Biochemist: The target is arsenate-mycothiol transferase ArsC2: MKTVLFVCVGNSARSQMAEALFNKHAPPGWQAESAGTKPAESVSKKAVLAMKEIGIDLTDTVPKKLTTQMLSESSHVISMGCGVEVCPANIYQNIVDWELDDPVNLDMETVRKIRSAIETKVKELIQELTG

The starting minibinder is: SEAMRRKYVSAIRAATTPAEKKLVLLNFMLDYQITIKERKEELGEGGEAEIRALKREFRRMLDELLRLAN

Predicted structure:
Amino acid sequence: MKTVLFVCVGNSARSQMAEALFNKHAPPGWQAESAGTKPAESVSKKAVLAMKEIGIDLTDTVPKKLTTQMLSESSHVISMGCGVEVCPANIYQNIVDWELDDPVNLDMETVRKIRSAIETKVKELIQELTG
Amino acid sequence: SEAMRRKYVSAIRAATTPAEKKLVLLNFMLDYQITIKERKEELGEGGEAEIRALKREFRRMLDELLRLAN
Repeated sequence: MKTVLFVCVGNSARSQMAEALFNKHAPPGWQAESAGTKPAESVSKKAVLAMKEIGIDLTDTVPKKLTTQMLSESSHVISMGCGVEVCPANIYQNIVDWELDDPVNLDMETVRKIRSAIETKVKELIQELTG
Repeated sequence: SEAMRRKYVSAIRAATTPAEKKLVLLNFMLDYQITIKERKEELGEGGEAEIRALKREFRRMLDELLRLAN
């Protein structure tokens, strides 16, 4: 079983949506997990609503802290965005940055756009993993 | 800032495994995201030059951390 690890600050929106979308489309032998460097107390309500719109239930999901064990056990690490246009996402050993906007405090329309961008990147990633 | 640099230089030097080094780098990158976001909010419109300077500082610090990680 190979794991893709999605990381953001809070593990409350972007990385949660990425984990769920990857697992929805995951090829055999692949799974996703997610974590935050400073986990929030709960998943964002707007992220829960946005994912529910596409049939994915995040109601019982709890943000969790990123650990070295998670990093050592994962084959791929994806950060959701470092907040700068020139983040060297491919500089160190399987760490890739997706440069996605932080949806916290943004309206539902913007959260839906970020969800859609994540799904596109997830499908591209799966194609790379299976191609 | 110099405090952030000292924190992460110390952390990367203490890291002995690839996973520990990855954690330090991810913490740095996401800590910097928070710093940029907070500074943008403080400065509002018209702070673009200061934000560009912070991004340059980020790149210099990241380059240093990557050298120390290898």

Structural biologist: All structures here are computed models, and the binding outcomes are predicted from them, not measured.

Biochemist: The first step is K21→V, at a binder lysine that rests against target Y92. What does it do to binding?

Structural biologist: It impairs predicted binding, so the start remains our baseline. Valine still touches Y92, but its short, branched side chain may cover the ring less well or suit the helix less.

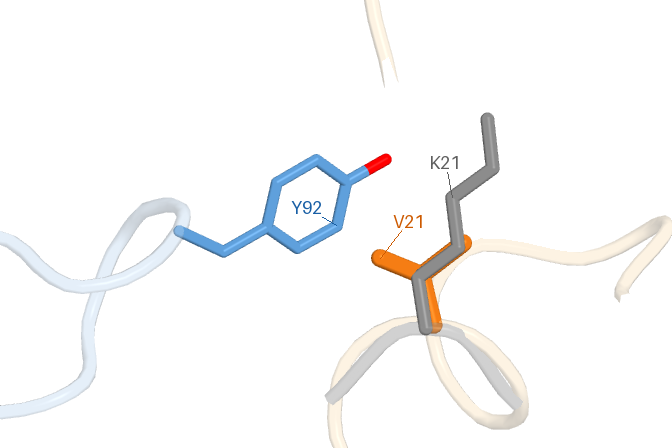
K21→V beside target Y92, with the old side chain gray, the new one orange and target residues blue. In every panel, a dashed line is a polar contact in that particular model; the text goes by what most predictions agree on, which may be fewer bonds.

Biochemist: Binder I34 touches target V9 and K38, and binder L62 touches target P88. Does I34→K + L62→K outperform the baseline?

Structural biologist: No, it is predicted to do far worse. K34 finds no steady partner, and K62 only grazes target V86 and P88. Trading hydrophobic packing for charges probably hurts, though the two effects can't be separated.

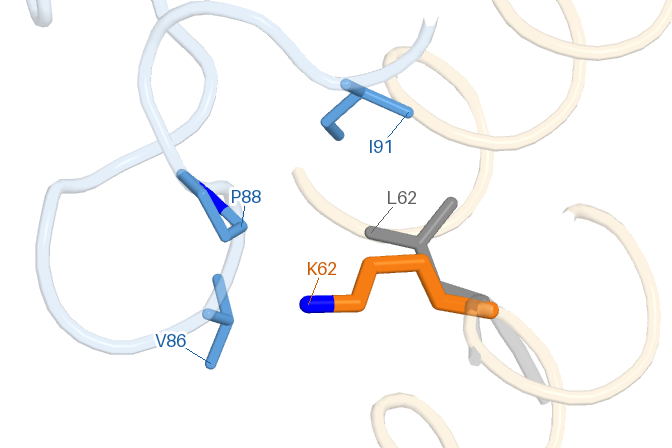
L62→K with target V86, P88 and I91.

Biochemist: Binder M29 lies against target C82. Does M29→Y sacrifice binding strength?

Structural biologist: Yes, a great deal in the model. Tyrosine keeps C82 and hydrogen-bonds to target D97, but binder Q33 and F58 lose target G83 and V84, respectively. The rigid ring may crowd that loop.

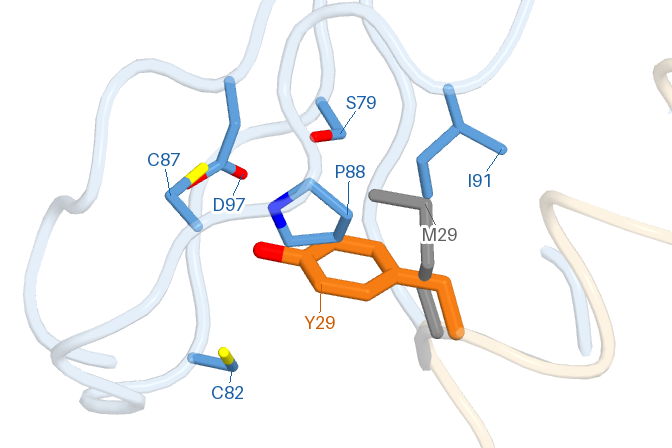
M29→Y among target C82, C87, I91 and D97.

Biochemist: Binder Y32 leans on target V84. Does Y32→V reduce affinity?

Structural biologist: No, predicted affinity increases, and this becomes the baseline. Valine sits against target G83, while target E85 gains a backbone hydrogen bond with binder K55 and a salt bridge with binder R56. Some contacts go, including binder K37's salt bridge to target D102. The smaller residue may let the target loop settle against the binder's third helix.

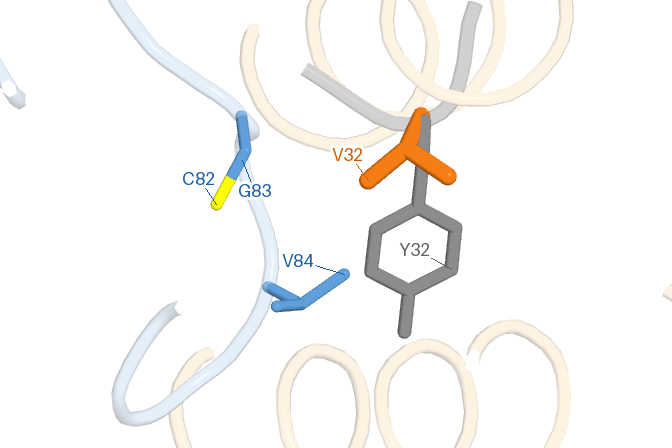
Y32→V with target C82, G83 and V84.

Biochemist: Binder N27 only brushes target T37. Is binding stronger or weaker with N27→L?

Structural biologist: Neither; the predictions are about equal, so N27 stays. Leucine makes fuller contact with T37, apparently to little benefit.

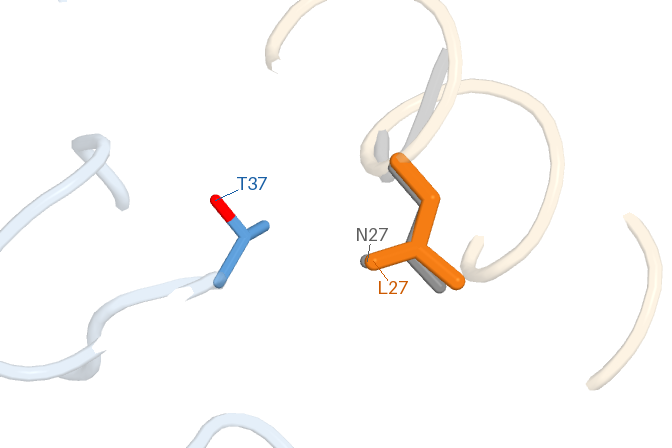
N27→L beside target T37.

Biochemist: Binder L26 nestles among target L66, L71 and I95, and binder Q33 hydrogen-bonds to the backbone of target G81. Does L26→W + Q33→Y reduce binding?

Structural biologist: Yes, modelled binding falls sharply, and the binder shifts. Tryptophan reaches target V7, V77 and P88, among others, and tyrosine meets target V84 in place of the hydrogen bond. Binder K21 and K22 lose contacts. Added bulk probably displaces the helix, but either change could be responsible.

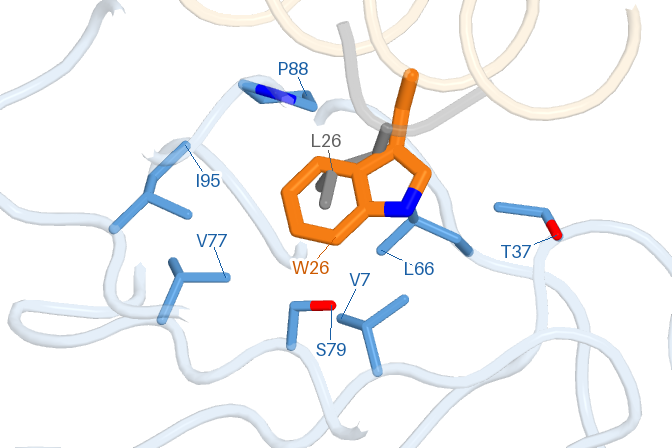
L26→W among target V7, L66, V77, P88 and I95.

Biochemist: Binder K21 touches target Y92. Binder K22 touches target L71, Y92, Q93 and I95 and hydrogen-bonds to N94. What does K21→W + K22→Y do?

Structural biologist: It severely impairs predicted binding. The binder can't be placed reliably, so there are no new contacts to read. Two broad rings may not fit where flexible lysines do.

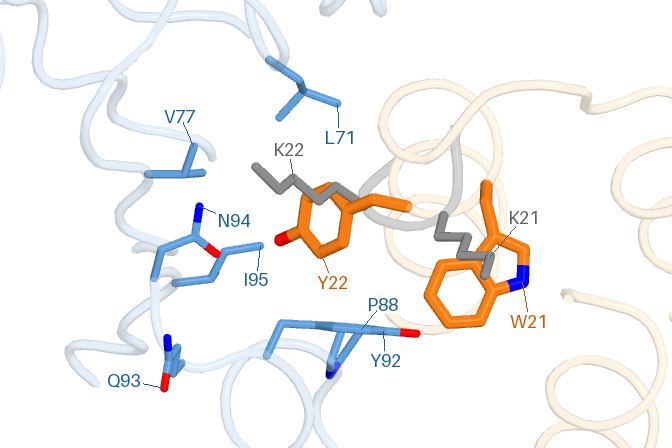
K21→W + K22→Y with target L71, Y92, N94 and I95.

Biochemist: Back at binder L26, beside target L66, L71 and I95, does L26→P beat the baseline?

Structural biologist: No, the prediction is far worse, with no trustworthy arrangement of the complex. Proline lacks the backbone hydrogen that helical bonding needs, so it may distort the second helix while also removing leucine's packing.

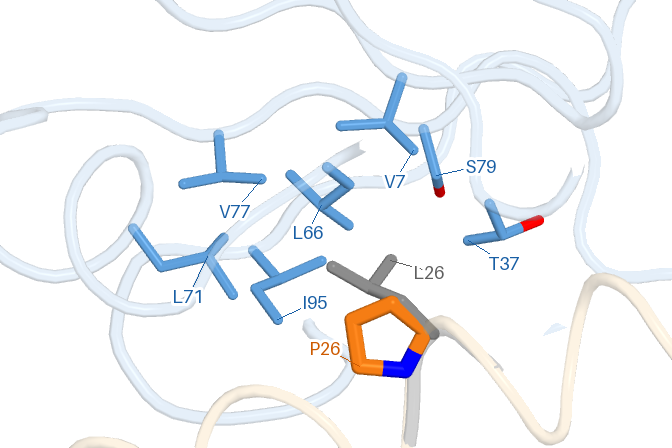
L26→P laid onto the earlier design's pose, with target L66, L71 and I95.

Biochemist: Binder K22 contacts target L71 and Y92 through I95, and binder L25 also touches Y92. Does K22→Y + L25→V cost binding strength?

Structural biologist: Yes, the expected loss is large, and the binder's placement is again uncertain. Both variants with K22→Y fare badly, which suggests the lysine matters, but neither isolates it.

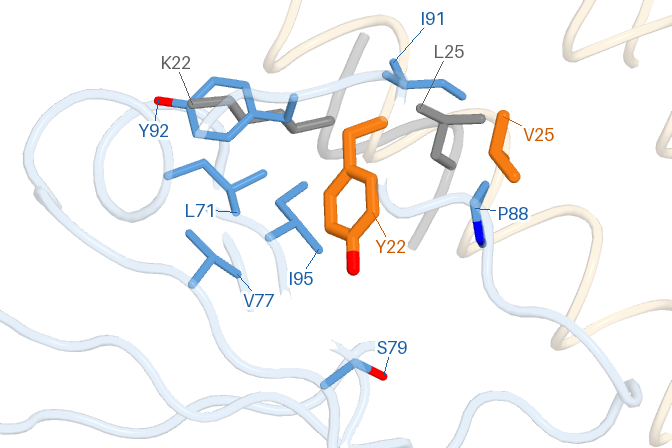
K22→Y + L25→V with target L71, I91, Y92 and I95.

Biochemist: Binder P18 skims target Y92 and Q93, while binder L30 lies against target V9, T37 and K38. Does P18→T + L30→D lower affinity?

Structural biologist: No, computed affinity rises, and both changes join the baseline. T18 rests on Q93, and D30 keeps V9 and T37 while hydrogen-bonding to T37. Target K38 regains a salt bridge with binder D31 and contact with binder I34. The new hydrogen bond may help, but so may replacing proline.

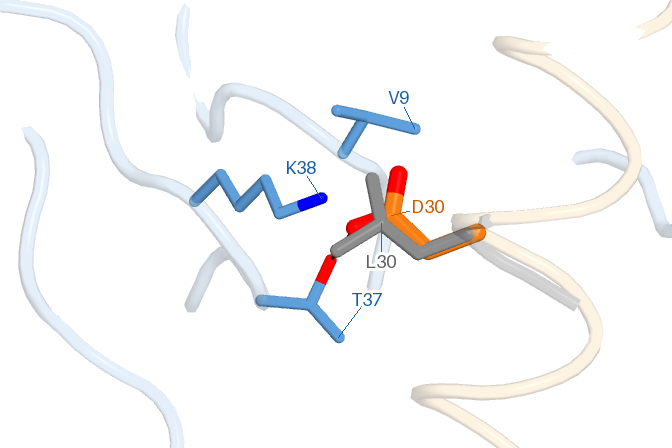
L30→D with target V9, T37 and K38.

Biochemist: Binder T18 now touches target Q93. Stronger or weaker with T18→L?

Structural biologist: About equal in the model, so threonine stays. Leucine reaches target Y92 as well as Q93, but extra coverage there seems to matter little.

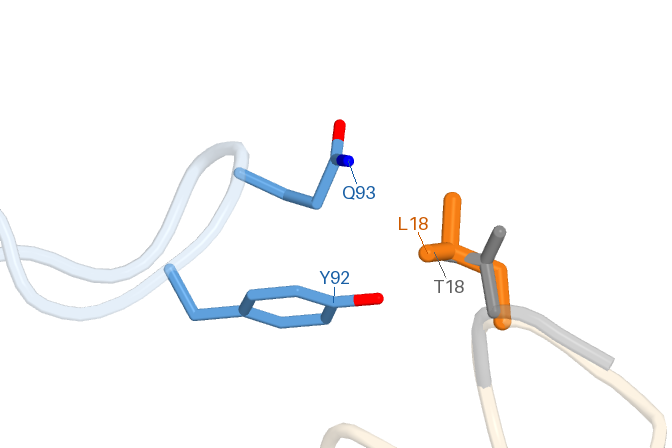
T18→L beside target Y92 and Q93.

Biochemist: Binder A53, in the third helix, has no lasting contact with the target. Does A53→E reduce binding?

Structural biologist: No, predicted binding holds, and the baseline is unchanged. Glutamate finds no partner either. Binder R56 loses its salt bridge to target E85, suggesting that this pairing is dispensable.

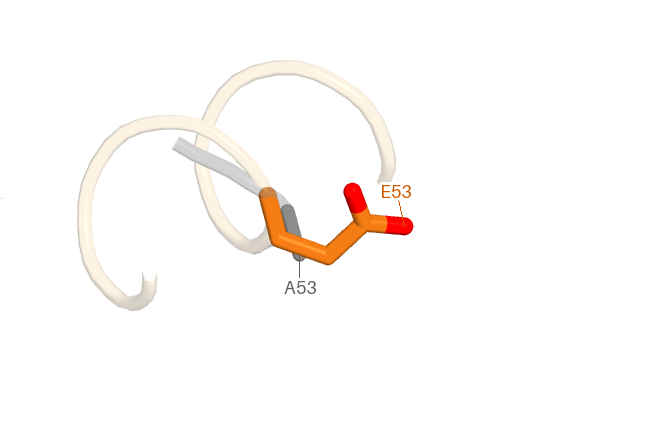
A53→E, with no target residue close enough to draw.

Biochemist: In this baseline, binder M29 touches target C82 and I91. How does M29→V affect binding?

Structural biologist: It leaves predicted binding about the same, and methionine stays. Valine contacts target C82 and C87, while contacts along the G83 to V86 stretch of the target rearrange. Given the tyrosine result, this site seems to accept a smaller aliphatic residue more readily than a ring.

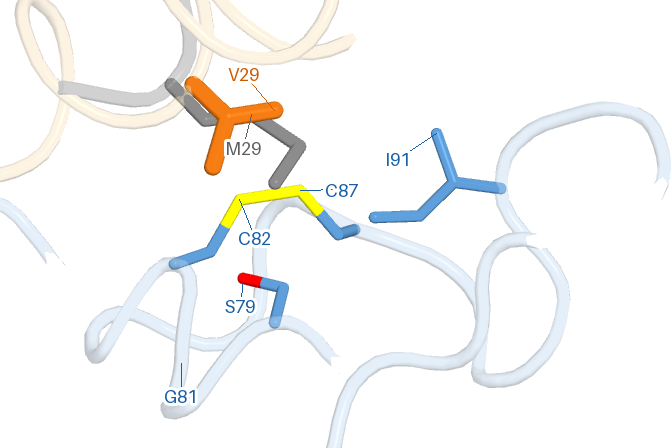
M29→V among target C82, C87 and I91.

Biochemist: Binder D30 touches target V9 and T37 and hydrogen-bonds to the latter. Does D30→S outperform the baseline?

Structural biologist: Yes, it is predicted to, and serine is carried forward. It keeps the contact and hydrogen bond with T37 but gives up V9. A small neutral group may supply that bond without the cost of stripping water from a carboxylate.

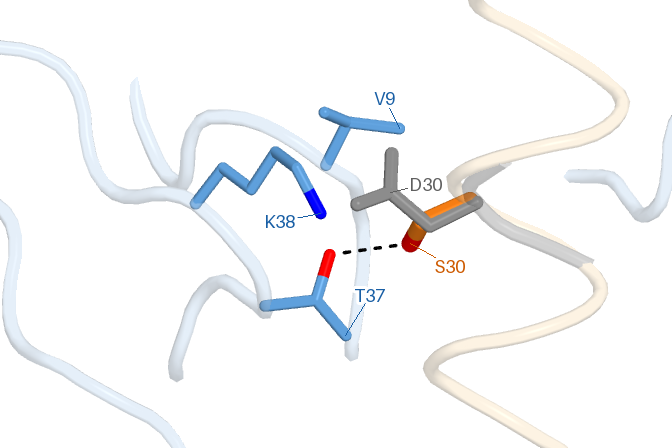
D30→S with target V9, T37 and K38.

Biochemist: Binder K55 lies along target V84 and E85, with a backbone hydrogen bond to E85. Does K55→M give up any strength?

Structural biologist: No, modelled strength is preserved, though lysine stays. Methionine makes the same contacts, presumably because they depend on the backbone and a long side chain rather than on charge.

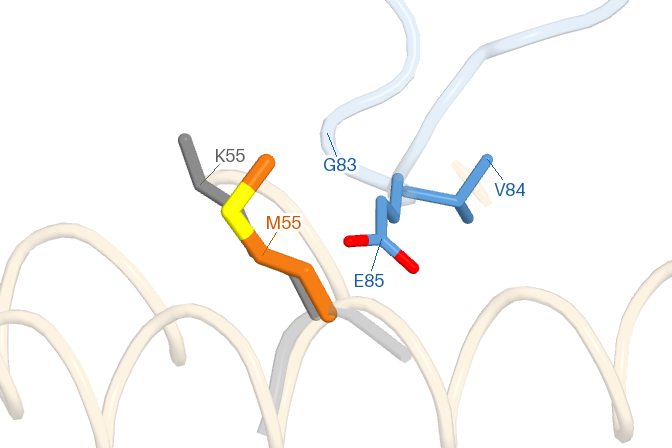
K55→M with target G83, V84 and E85.

Biochemist: With S30 in the binder, T18 still touches target Q93. Does T18→L reduce affinity in this setting?

Structural biologist: No, predicted affinity seems steady, and T18 remains. Leucine again adds target Y92, and the backbone of binder A69 hydrogen-bonds to that tyrosine. These extra contacts bring no evident gain.

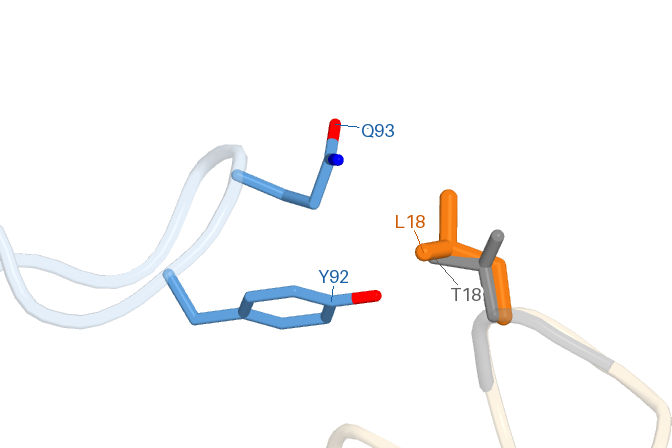
T18→L with target Y92 and Q93.

Biochemist: Binder D31 forms a salt bridge with target K38, and binder I36 just reaches target G83. Is D31→I + I36→V stronger or weaker?

Structural biologist: Neither, by prediction, so the baseline stands. I31 has no stable contact, V36 still only grazes G83, and binder V32 picks up target V84. The salt bridge may be worth little, or the new packing may offset its loss.

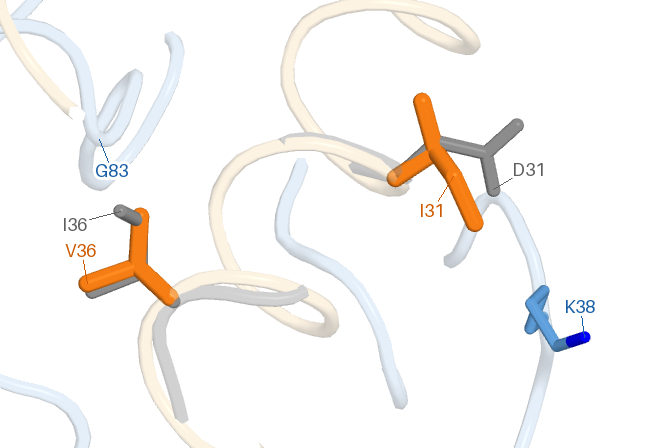
D31→I + I36→V with target K38 and G83.

Biochemist: Binder D31 pairs with target K38. Binder R59 touches target V84 and P88 and hydrogen-bonds to the backbone of E85 and V86. Does D31→E + R59→W reduce binding?

Structural biologist: No, computed binding holds, and neither change is kept. E31 loses the salt bridge, while tryptophan lies against V84 and V86 and retains the hydrogen bond to V86. Its ring may replace part of what arginine provides.

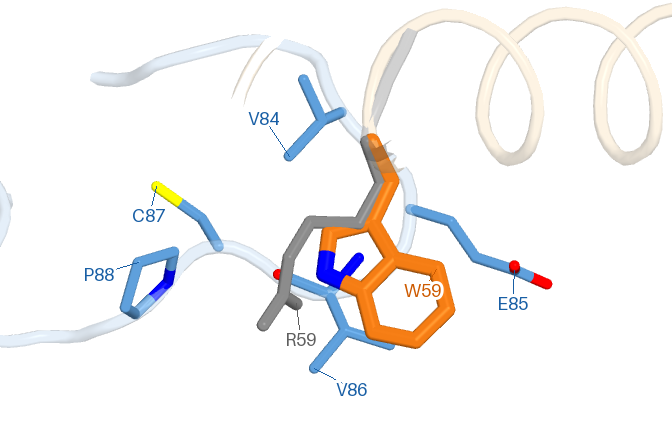
R59→W with target V84, E85, V86 and P88.

Biochemist: Which design comes out best overall?

Structural biologist: The one carrying P18→T + L30→S + Y32→V, which is predicted to bind far better than the start, with a confidently modelled interface. Its sequence is: SEAMRRKYVSAIRAATTTAEKKLVLLNFMSDVQITIKERKEELGEGGEAEIRALKREFRRMLDELLRLAN

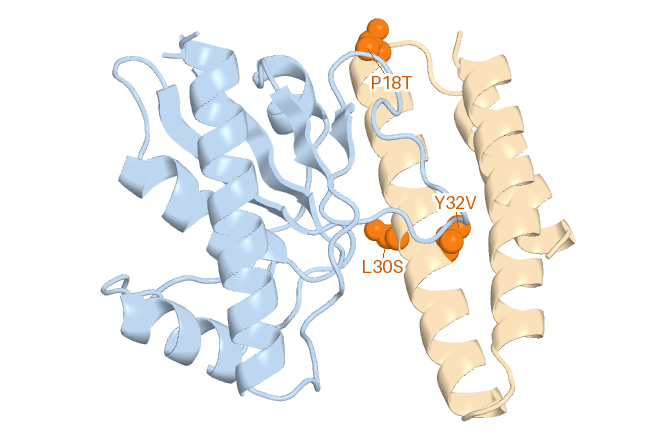
The final complex, with the target pale blue, the binder pale orange and side chains that differ from the start as orange spheres.

Biochemist: What does this target want from a binder?

Structural biologist: The predictions favor a second helix that lays leucines 23 and 26 against target L66 and L71, with binder K21, K22 and L25 gathered around target Y92. Further along, they favor methionine or valine at 29, a small neutral hydrogen-bonding residue at 30 for target T37, and compact valine at 32 beside target G83. Binder Q33 bonds to the backbone of target G81.

From the third helix, binder K55, F58, R59 and L62 cover the target's V84 to P88 loop. The charges at binder positions 31, 55 and 59 appear negotiable, and position 18 takes threonine or leucine.

The models argue against valine at 21, proline at 26 and tyrosine at 29. They also disfavor aromatic rings at 21, 22, 26 and 33 and lysines at 34 and 62, although that evidence comes only from paired changes.